How does a protein grip a surface that mixes aromatic rings, exposed loop backbone and a cluster of lysines and arginines? Rings can be covered, but polar groups need new partners for the water they give up. That is the problem a nanobody faces at this site on a thioredoxin domain protein from Cycloclasticus. All structures and binding outcomes here are computed, and none has been checked by experiment.

Target: MQASQIGFNPLYAEDNPILEDISQLSGYAFLEFGAPWCEHCKAAQSAIEQTLKPLQFAHVKVYDGKGLALGRAFKVRRWPTLILLKDGVELARVVRPTSTAQVNALLSSMSAG

Starting nanobody: EVQLVESGGGLVQAGGSLRLFCAASGFTFSSASMAWLRQAPGKRREWVADIDPDSDTYYADSVKDRFTISRDNAKNTVSLQMNSLKPEDTAIYFCARVADGVGSLSGDDEEDYDYWGQGTQVTVSS

Here is the predicted structure of the unmutated complex.
């Protein structure tokens, strides 16, 4: 899956994954929706990079657009939206983070047991 | 100052075609997503089509395969080609700039757009 990279993914792939691809991810992964021209997305990248890079989970970066099936399936209204997944299922999300603290808040949803 | 000016509206018979234009100024056009919306008498404004900076296009189901949105970044224009027009397409058509970072869900909220044109009337007679 070209849209995925371990740790931090700096690039949008030309072809987006479909929902089936996401449902087949195992373990923890991060799913980010955005676009390369999005100013809120650009502003968030430093905080996302600093938090995700040391964690070394898959980071799936999706180029979203109005009406696209994957973004609609995850009900994405604003970019960037960063979603923590476990076994392809959403645990938590953050919208338009501006700090590492906001991105780190996702981690509280990781395994309690 | 951001300005969006629509043109090309008019009266057309059902089954006919019409092309709308939107002239944009006052911002970096090539970096913005642009949209057409419409408002029929007594109804809420509804989303019709979007085009993003890399020219990917999106359409409401009611107009899909009949309408085509396009952009010309050299001329700072967005166009809407409307074919196979029906009386229910009668509305004021608005050109709008999509606010930064609006995702794939919904396009009918006023908060999804930060600038609007004054609109151009399209009337489709039976």
């Amino acid at each position: 899956m070209q849209a995925s990279q371990i740790g931090f993914n700096p690039l949008y792939a030309e072809d987006n994954p479909i929902l089936e691809d996401i449902s087949q991810l195992s373990g923890y992964a991060f799913l980010e929706f955005g676009a390369p021209w999005c100013e809120h997305c650009k502003a968030a990248q430093s905080a996302i990079e600093q938090t995700l890079k040391p964690l070394q989970f898959a980071h799936v970066k999706v180029y979203d657009g109005k009406g696209l099936a994957l973004g609609r399936a995850f009900k994405v209204r604003r970019w960037p939206t960063l979603i923590l997944l476990k076994d392809g299922v959403e645990l938590a999300r953050v919208v338009r983070p501006t700090s590492t603290a906001q991105v780190n808040a996702l981690l509280s949803s990781m395994s309690a047991g | 100052e951001v300005q969006l000016v629509e043109s090309g509206g008019g009266l057309v018979q059902a089954g006919g075609s019409l092309r709308l234009f939107c002239a944009a100024s006052g911002f970096t056009f090539s970096s913005a997503s642009m949209a057409w919306l419409r408002q029929a008498p007594g109804k809420r404004r509804e989303w019709v089509a979007d085009i993003d900076p890399d020219s990917d296009t999106y359409y409401a189901d009611s107009v899909k395969d009949r309408f085509t949105i396009s952009r010309d970044n050299a001329k700072n224009t967005v166009s809407l080609q409307m074919n196979s027009l029906k009386p229910e397409d009668t509305a004021i058509y608005f050109c709008a700039r999509v606010a930064d970072g609006v995702g794939s869900l919904s396009g009918d909220d006023e908060e999804d757009y930060d600038y609007w044109g004054q609109g151009t009337q399209v009337t489709v007679s039976s």

Residues are numbered sequentially along each chain, without an antibody scheme. Every mutation is in the binder and is made on the running best, initially the starting nanobody.

What does G101->Y + G103->V do in CDR3? Predicted binding is sharply reduced. The backbone of G101 originally hydrogen-bonds to target W79 and R96, and that of G103 to target R77. With both glycines enlarged, no reliable complex emerges, perhaps because the loop can no longer lie so close.

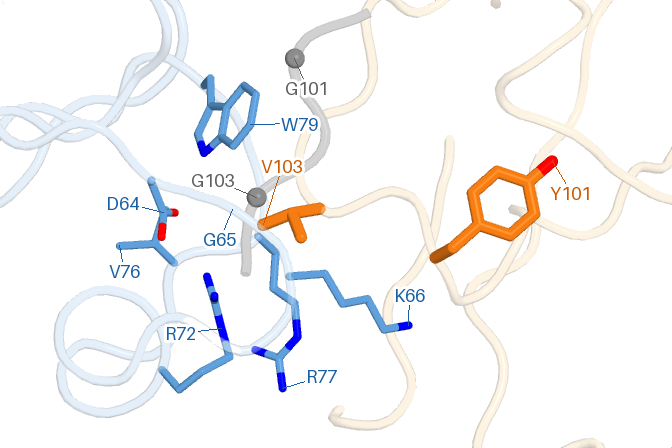
G101->Y + G103->V near target R77 and W79, with old side chains in gray, new ones in orange and target residues in blue. Dashes in these pictures mark polar contacts in a single prediction; the description keeps to bonds found in a majority of the models.

And G103->Y alone? Again, predicted binding is greatly reduced, and the binder's placement is uncertain. The backbone bond to target R77 probably depends on glycine's small size or unusual freedom to bend.

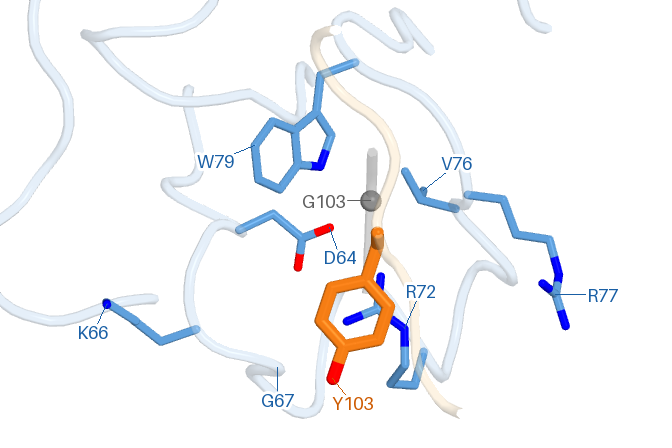
G103->Y with target V76, R77 and W79.

How does P53->M + L105->D fare? Predicted binding is reduced. In CDR2, methionine touches target W37 as proline did. In CDR3, aspartate keeps the backbone bond to target V76 but trades leucine's packing against target R77 for a backbone hydrogen bond. Lost nonpolar contact or lost proline rigidity could be responsible.

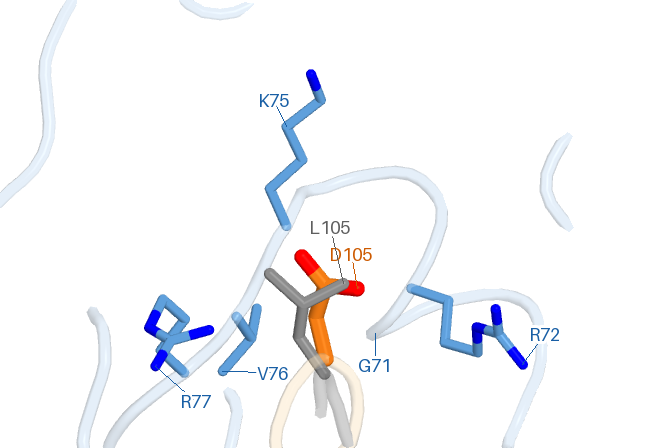
L105->D beside target K75, V76 and R77.

What about D100->R + L105->Y? This brings a large reduction in predicted binding, with no dependable pose. In CDR3, D100 had rested against target C38, E39 and H40, hydrogen-bonding to the backbone of the last two and to the histidine ring. A short carboxylate suits such a helix start, where arginine plausibly fits badly, though this design cannot separate the two mutations.

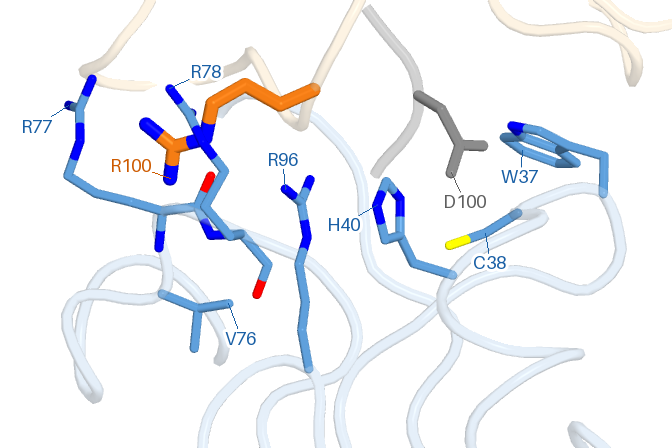
D100->R laid onto the earlier pose, near target C38, H40 and R96.

Does S106->D in CDR3 make a difference? Predicted binding is improved, and this becomes the running best. Serine only grazed target K66 and R77, and aspartate has no lasting partner. Elsewhere, binder D56 and G103 gain hydrogen bonds to target Y63 and R72 respectively, while some contacts with target D64 and K66 disappear. The contacts offer no clear explanation, though general attraction to the basic surface may help.

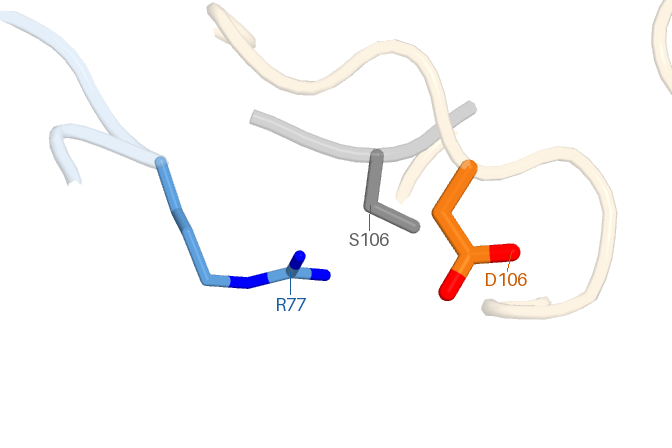
S106->D with target R77.

With D106 carried forward, what comes of D100->E + V102->G? Predicted binding is heavily reduced. Glutamate retains the hydrogen bonds to target E39 and H40, but the backbone bond to target W79 shifts from binder G101 to E100. Position 102 loses its backbone bond to target K66. The longer acid, the more flexible glycine or both may distort the loop.

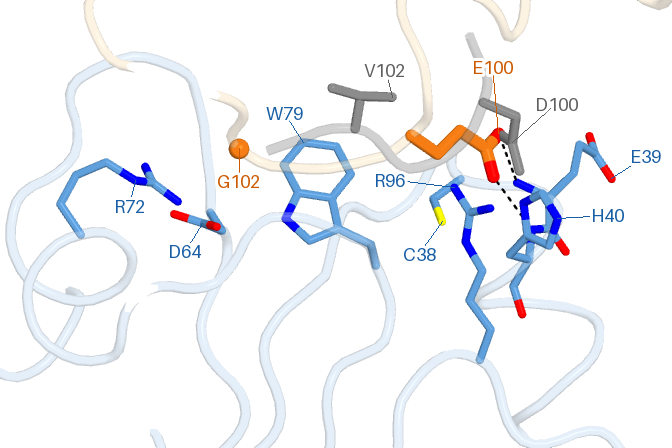
D100->E + V102->G among target E39, H40 and W79.

What does L105->Y do by itself? It leaves predicted binding essentially unchanged, so leucine stays. Leucine touches target K66 in the running best, whereas tyrosine lies against target R77. This tolerance suggests that D100->R was the damaging half of the earlier pair.

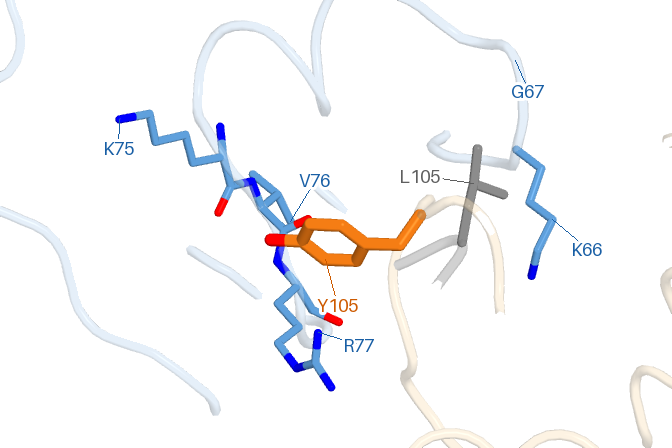
L105->Y near target K66 and R77.

Where does D54->E + D100->P lead? To greatly reduced predicted binding and no trustworthy complex. D54 in CDR2 had touched target W37, while D100 held target E39 and H40. Proline has no carboxylate and constrains the backbone, making it the likelier culprit, although neither mutation is tested alone.

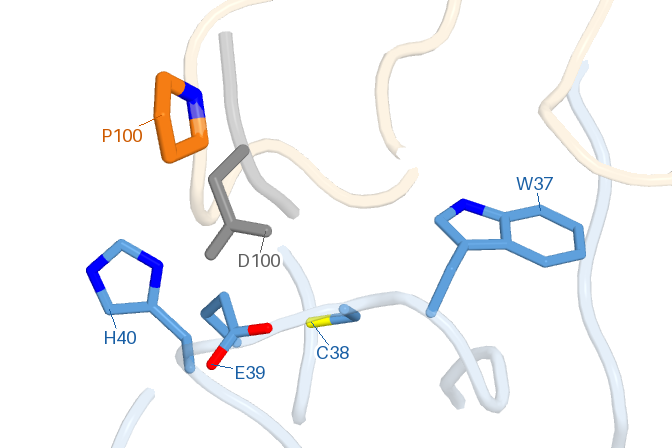
D100->P laid onto the earlier pose, with target C38, E39 and H40.

What happens with V102->W? Predicted binding is strongly reduced. Valine's backbone bond to target K66 gives way to tryptophan packing against target R78, and CDR2 loses contacts with target Y63 and G65. The bulky ring may shift how the nanobody sits.

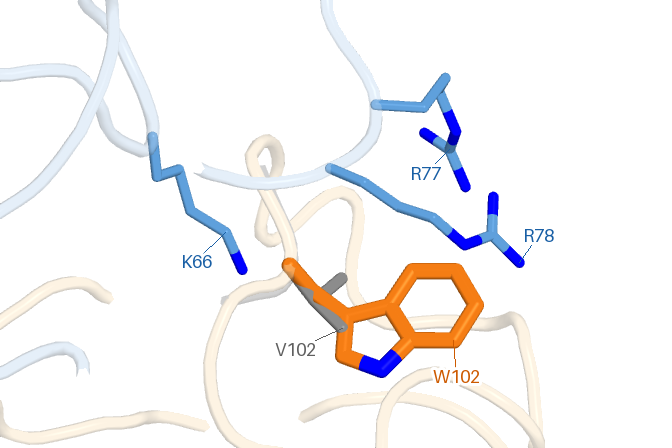
V102->W with target K66, R77 and R78.

How about D50->N in CDR2? Predicted binding is reduced. Aspartate formed a salt bridge with target K66, which asparagine merely brushes. Since the two side chains are similar in size, the missing charge is the likely cause.

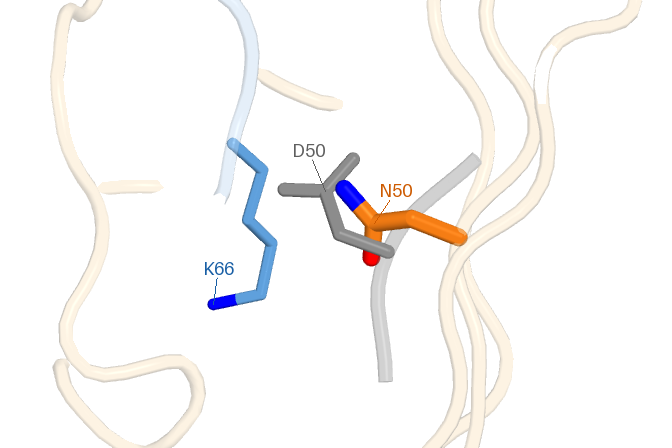
D50->N beside target K66.

What is the effect of G101->D + S104->E? A steep reduction in predicted binding, with the pose unresolved. G101 had bonded to target W79 and R96, while S104 only skims target K66, V76 and R77 in the running best. Crowding may outweigh any attraction between the new acids and these basic residues.

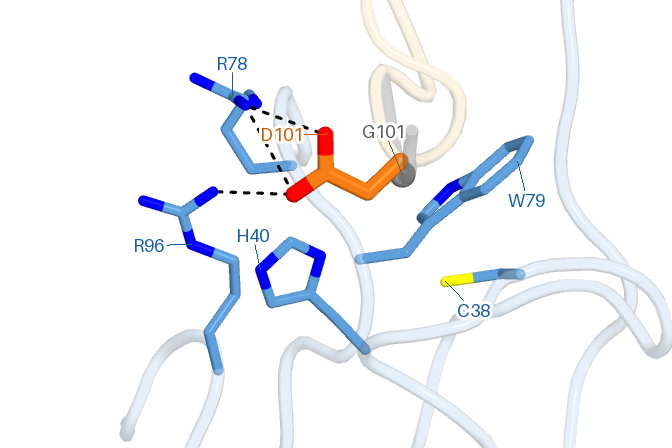
G101->D near target R78, W79 and R96.

Does S31->G in CDR1 matter? Predicted binding is about the same, and serine is kept. Both residues make only glancing contact with target W37, consistent with a position at the rim of the interface.

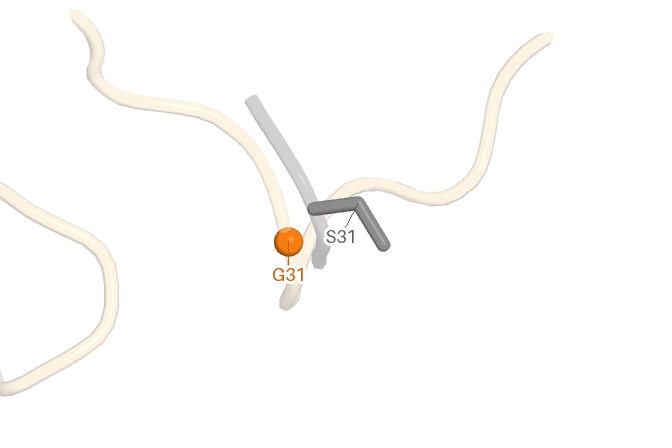
S31->G, with no target residue close enough to be drawn.

What follows from D54->L + G107->E? Predicted binding is improved, and both mutations join the running best. Aspartate touched target W37, whereas leucine reaches both W37 and Y63, offering nonpolar surface to the two rings. E107 in CDR3, like the glycine before it, has no stable contact, but neighboring D106 gains a salt bridge to target R77. Either mutation could account for the gain.

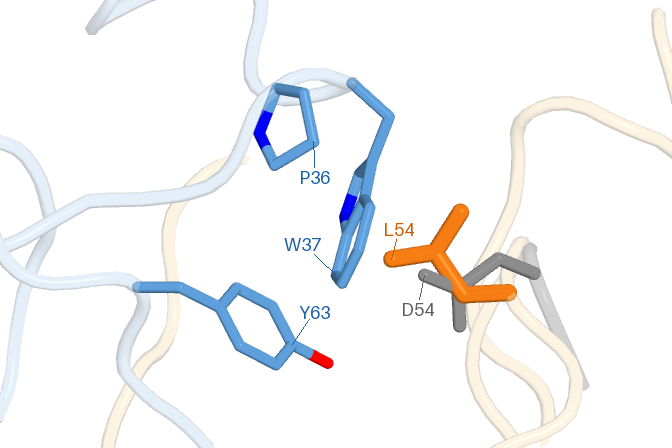
D54->L with target P36, W37 and Y63.

How does V102->A compare? Predicted binding is reduced. Valine now rests against target R78, which alanine scarcely reaches, and the salt bridges from binder D106 and D109 to target R77 and R78 are lost. Taken with the glycine and tryptophan designs, this suggests that a medium-sized side chain positions the loop best.

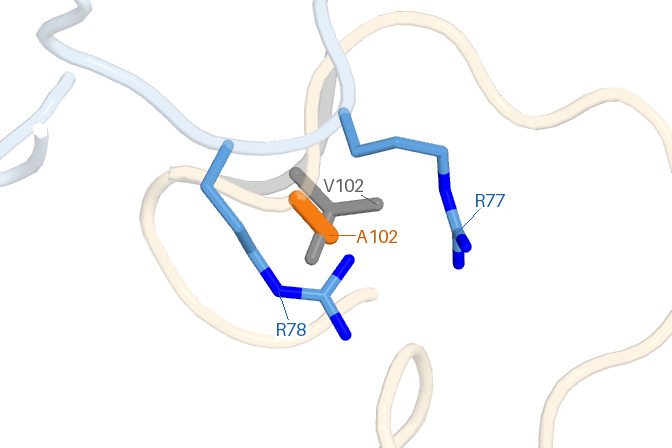
V102->A near target R77 and R78.

What about the reversal, D106->S? Predicted binding is roughly unchanged, and D106 stays. Its salt bridge to target R77 disappears, while binder S104 gains hydrogen bonds to target D64. Those bonds may compensate, or E107 may now supply enough negative charge. A mutation's value can depend on its neighbors.

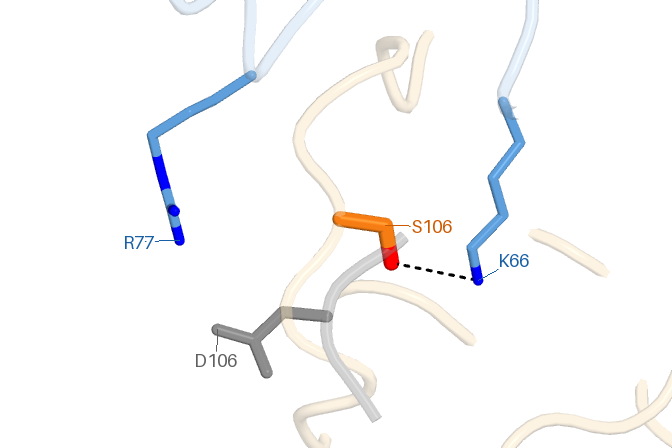
D106->S with target K66 and R77.

And L54->F? There is no appreciable change in predicted binding, so leucine remains. Phenylalanine keeps the contacts with target W37 and Y63 and adds P36. Leucine apparently covers the useful part of this patch already.

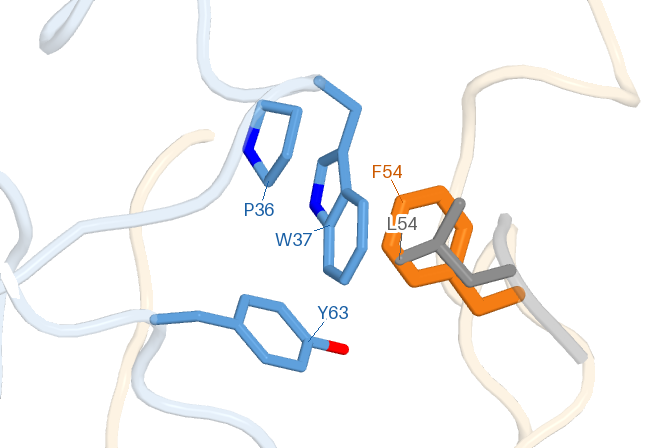
L54->F beside target P36, W37 and Y63.

What does G101->I do? Predicted binding is severely reduced, and the binder cannot be placed reliably. Glycine's backbone bonds to target W79 and R96 probably require an approach too tight for a bulky side chain. That would also fit the earlier pairs containing tyrosine or aspartate here.

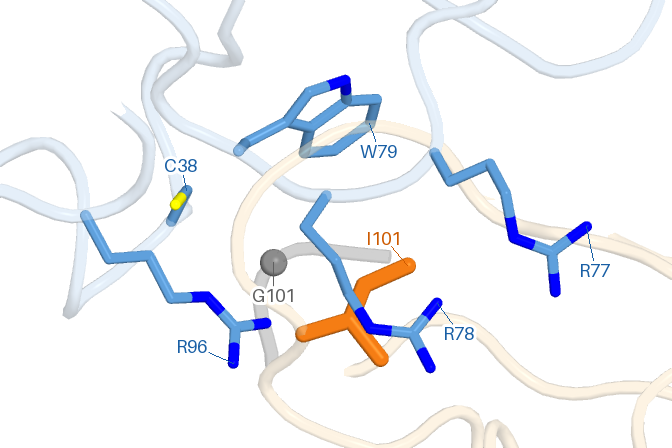
G101->I laid onto the earlier pose, near target R78, W79 and R96.

How does the charge swap D56->K in CDR2 turn out? Predicted binding is improved, making this the running best. Aspartate's hydrogen bond to target Y63 is replaced by lysine packing against that residue, perhaps because its long hydrocarbon stem suits the ring. Binder D52 gains a hydrogen bond to target W37, and binder W47 and Y58 gain contacts with target G67 and L68, although CDR3 gives up some packing.

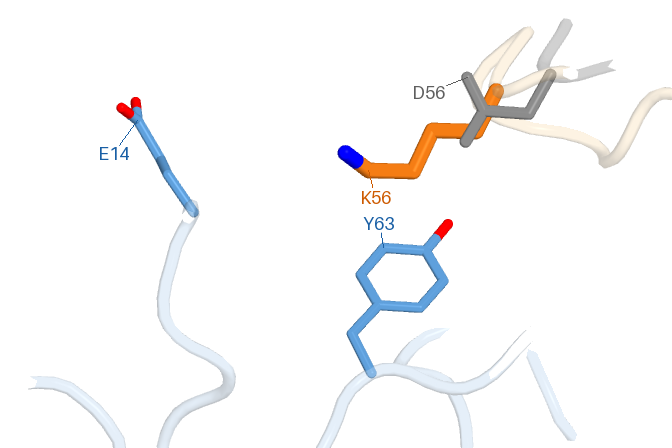
D56->K with target E14 and Y63.

That design is the best overall. It carries D54->L + D56->K + S106->D + G107->E, its interface is modelled with confidence, and its predicted binding is greatly improved over the start.

Final nanobody: EVQLVESGGGLVQAGGSLRLFCAASGFTFSSASMAWLRQAPGKRREWVADIDPLSKTYYADSVKDRFTISRDNAKNTVSLQMNSLKPEDTAIYFCARVADGVGSLDEDDEEDYDYWGQGTQVTVSS

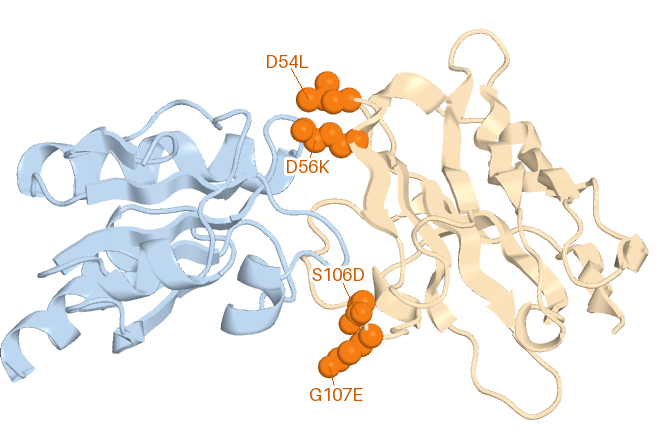
The final complex, with the target in pale blue, the binder in pale orange and side chains that differ from the start as orange spheres.

So what does this target want? The predictions favor a CDR3 that lies closely against its backbone. Binder D100 supplies a short acid for target E39 and H40, glycines at 101 and 103 bond to target W79 and R77, and S104 and L105 continue the backbone pairing at target V76. Valine is the best residue tried at binder position 102, while 105 accepts leucine or tyrosine.

Around that core, the predictions favor matching each patch separately. Target W37 and Y63 suit nonpolar surface, such as leucine or phenylalanine at binder position 54 and lysine's stem at 56. The basic patch suits acids: in the final model, binder D50 sits against target K66, and binder D106, E107, D109 and D112 share salt bridges to target K66, R72, R77 and R78. The changes to avoid, by these predictions, are enlarging G101 or G103, replacing D100, making V102 much larger or smaller, and neutralizing D50.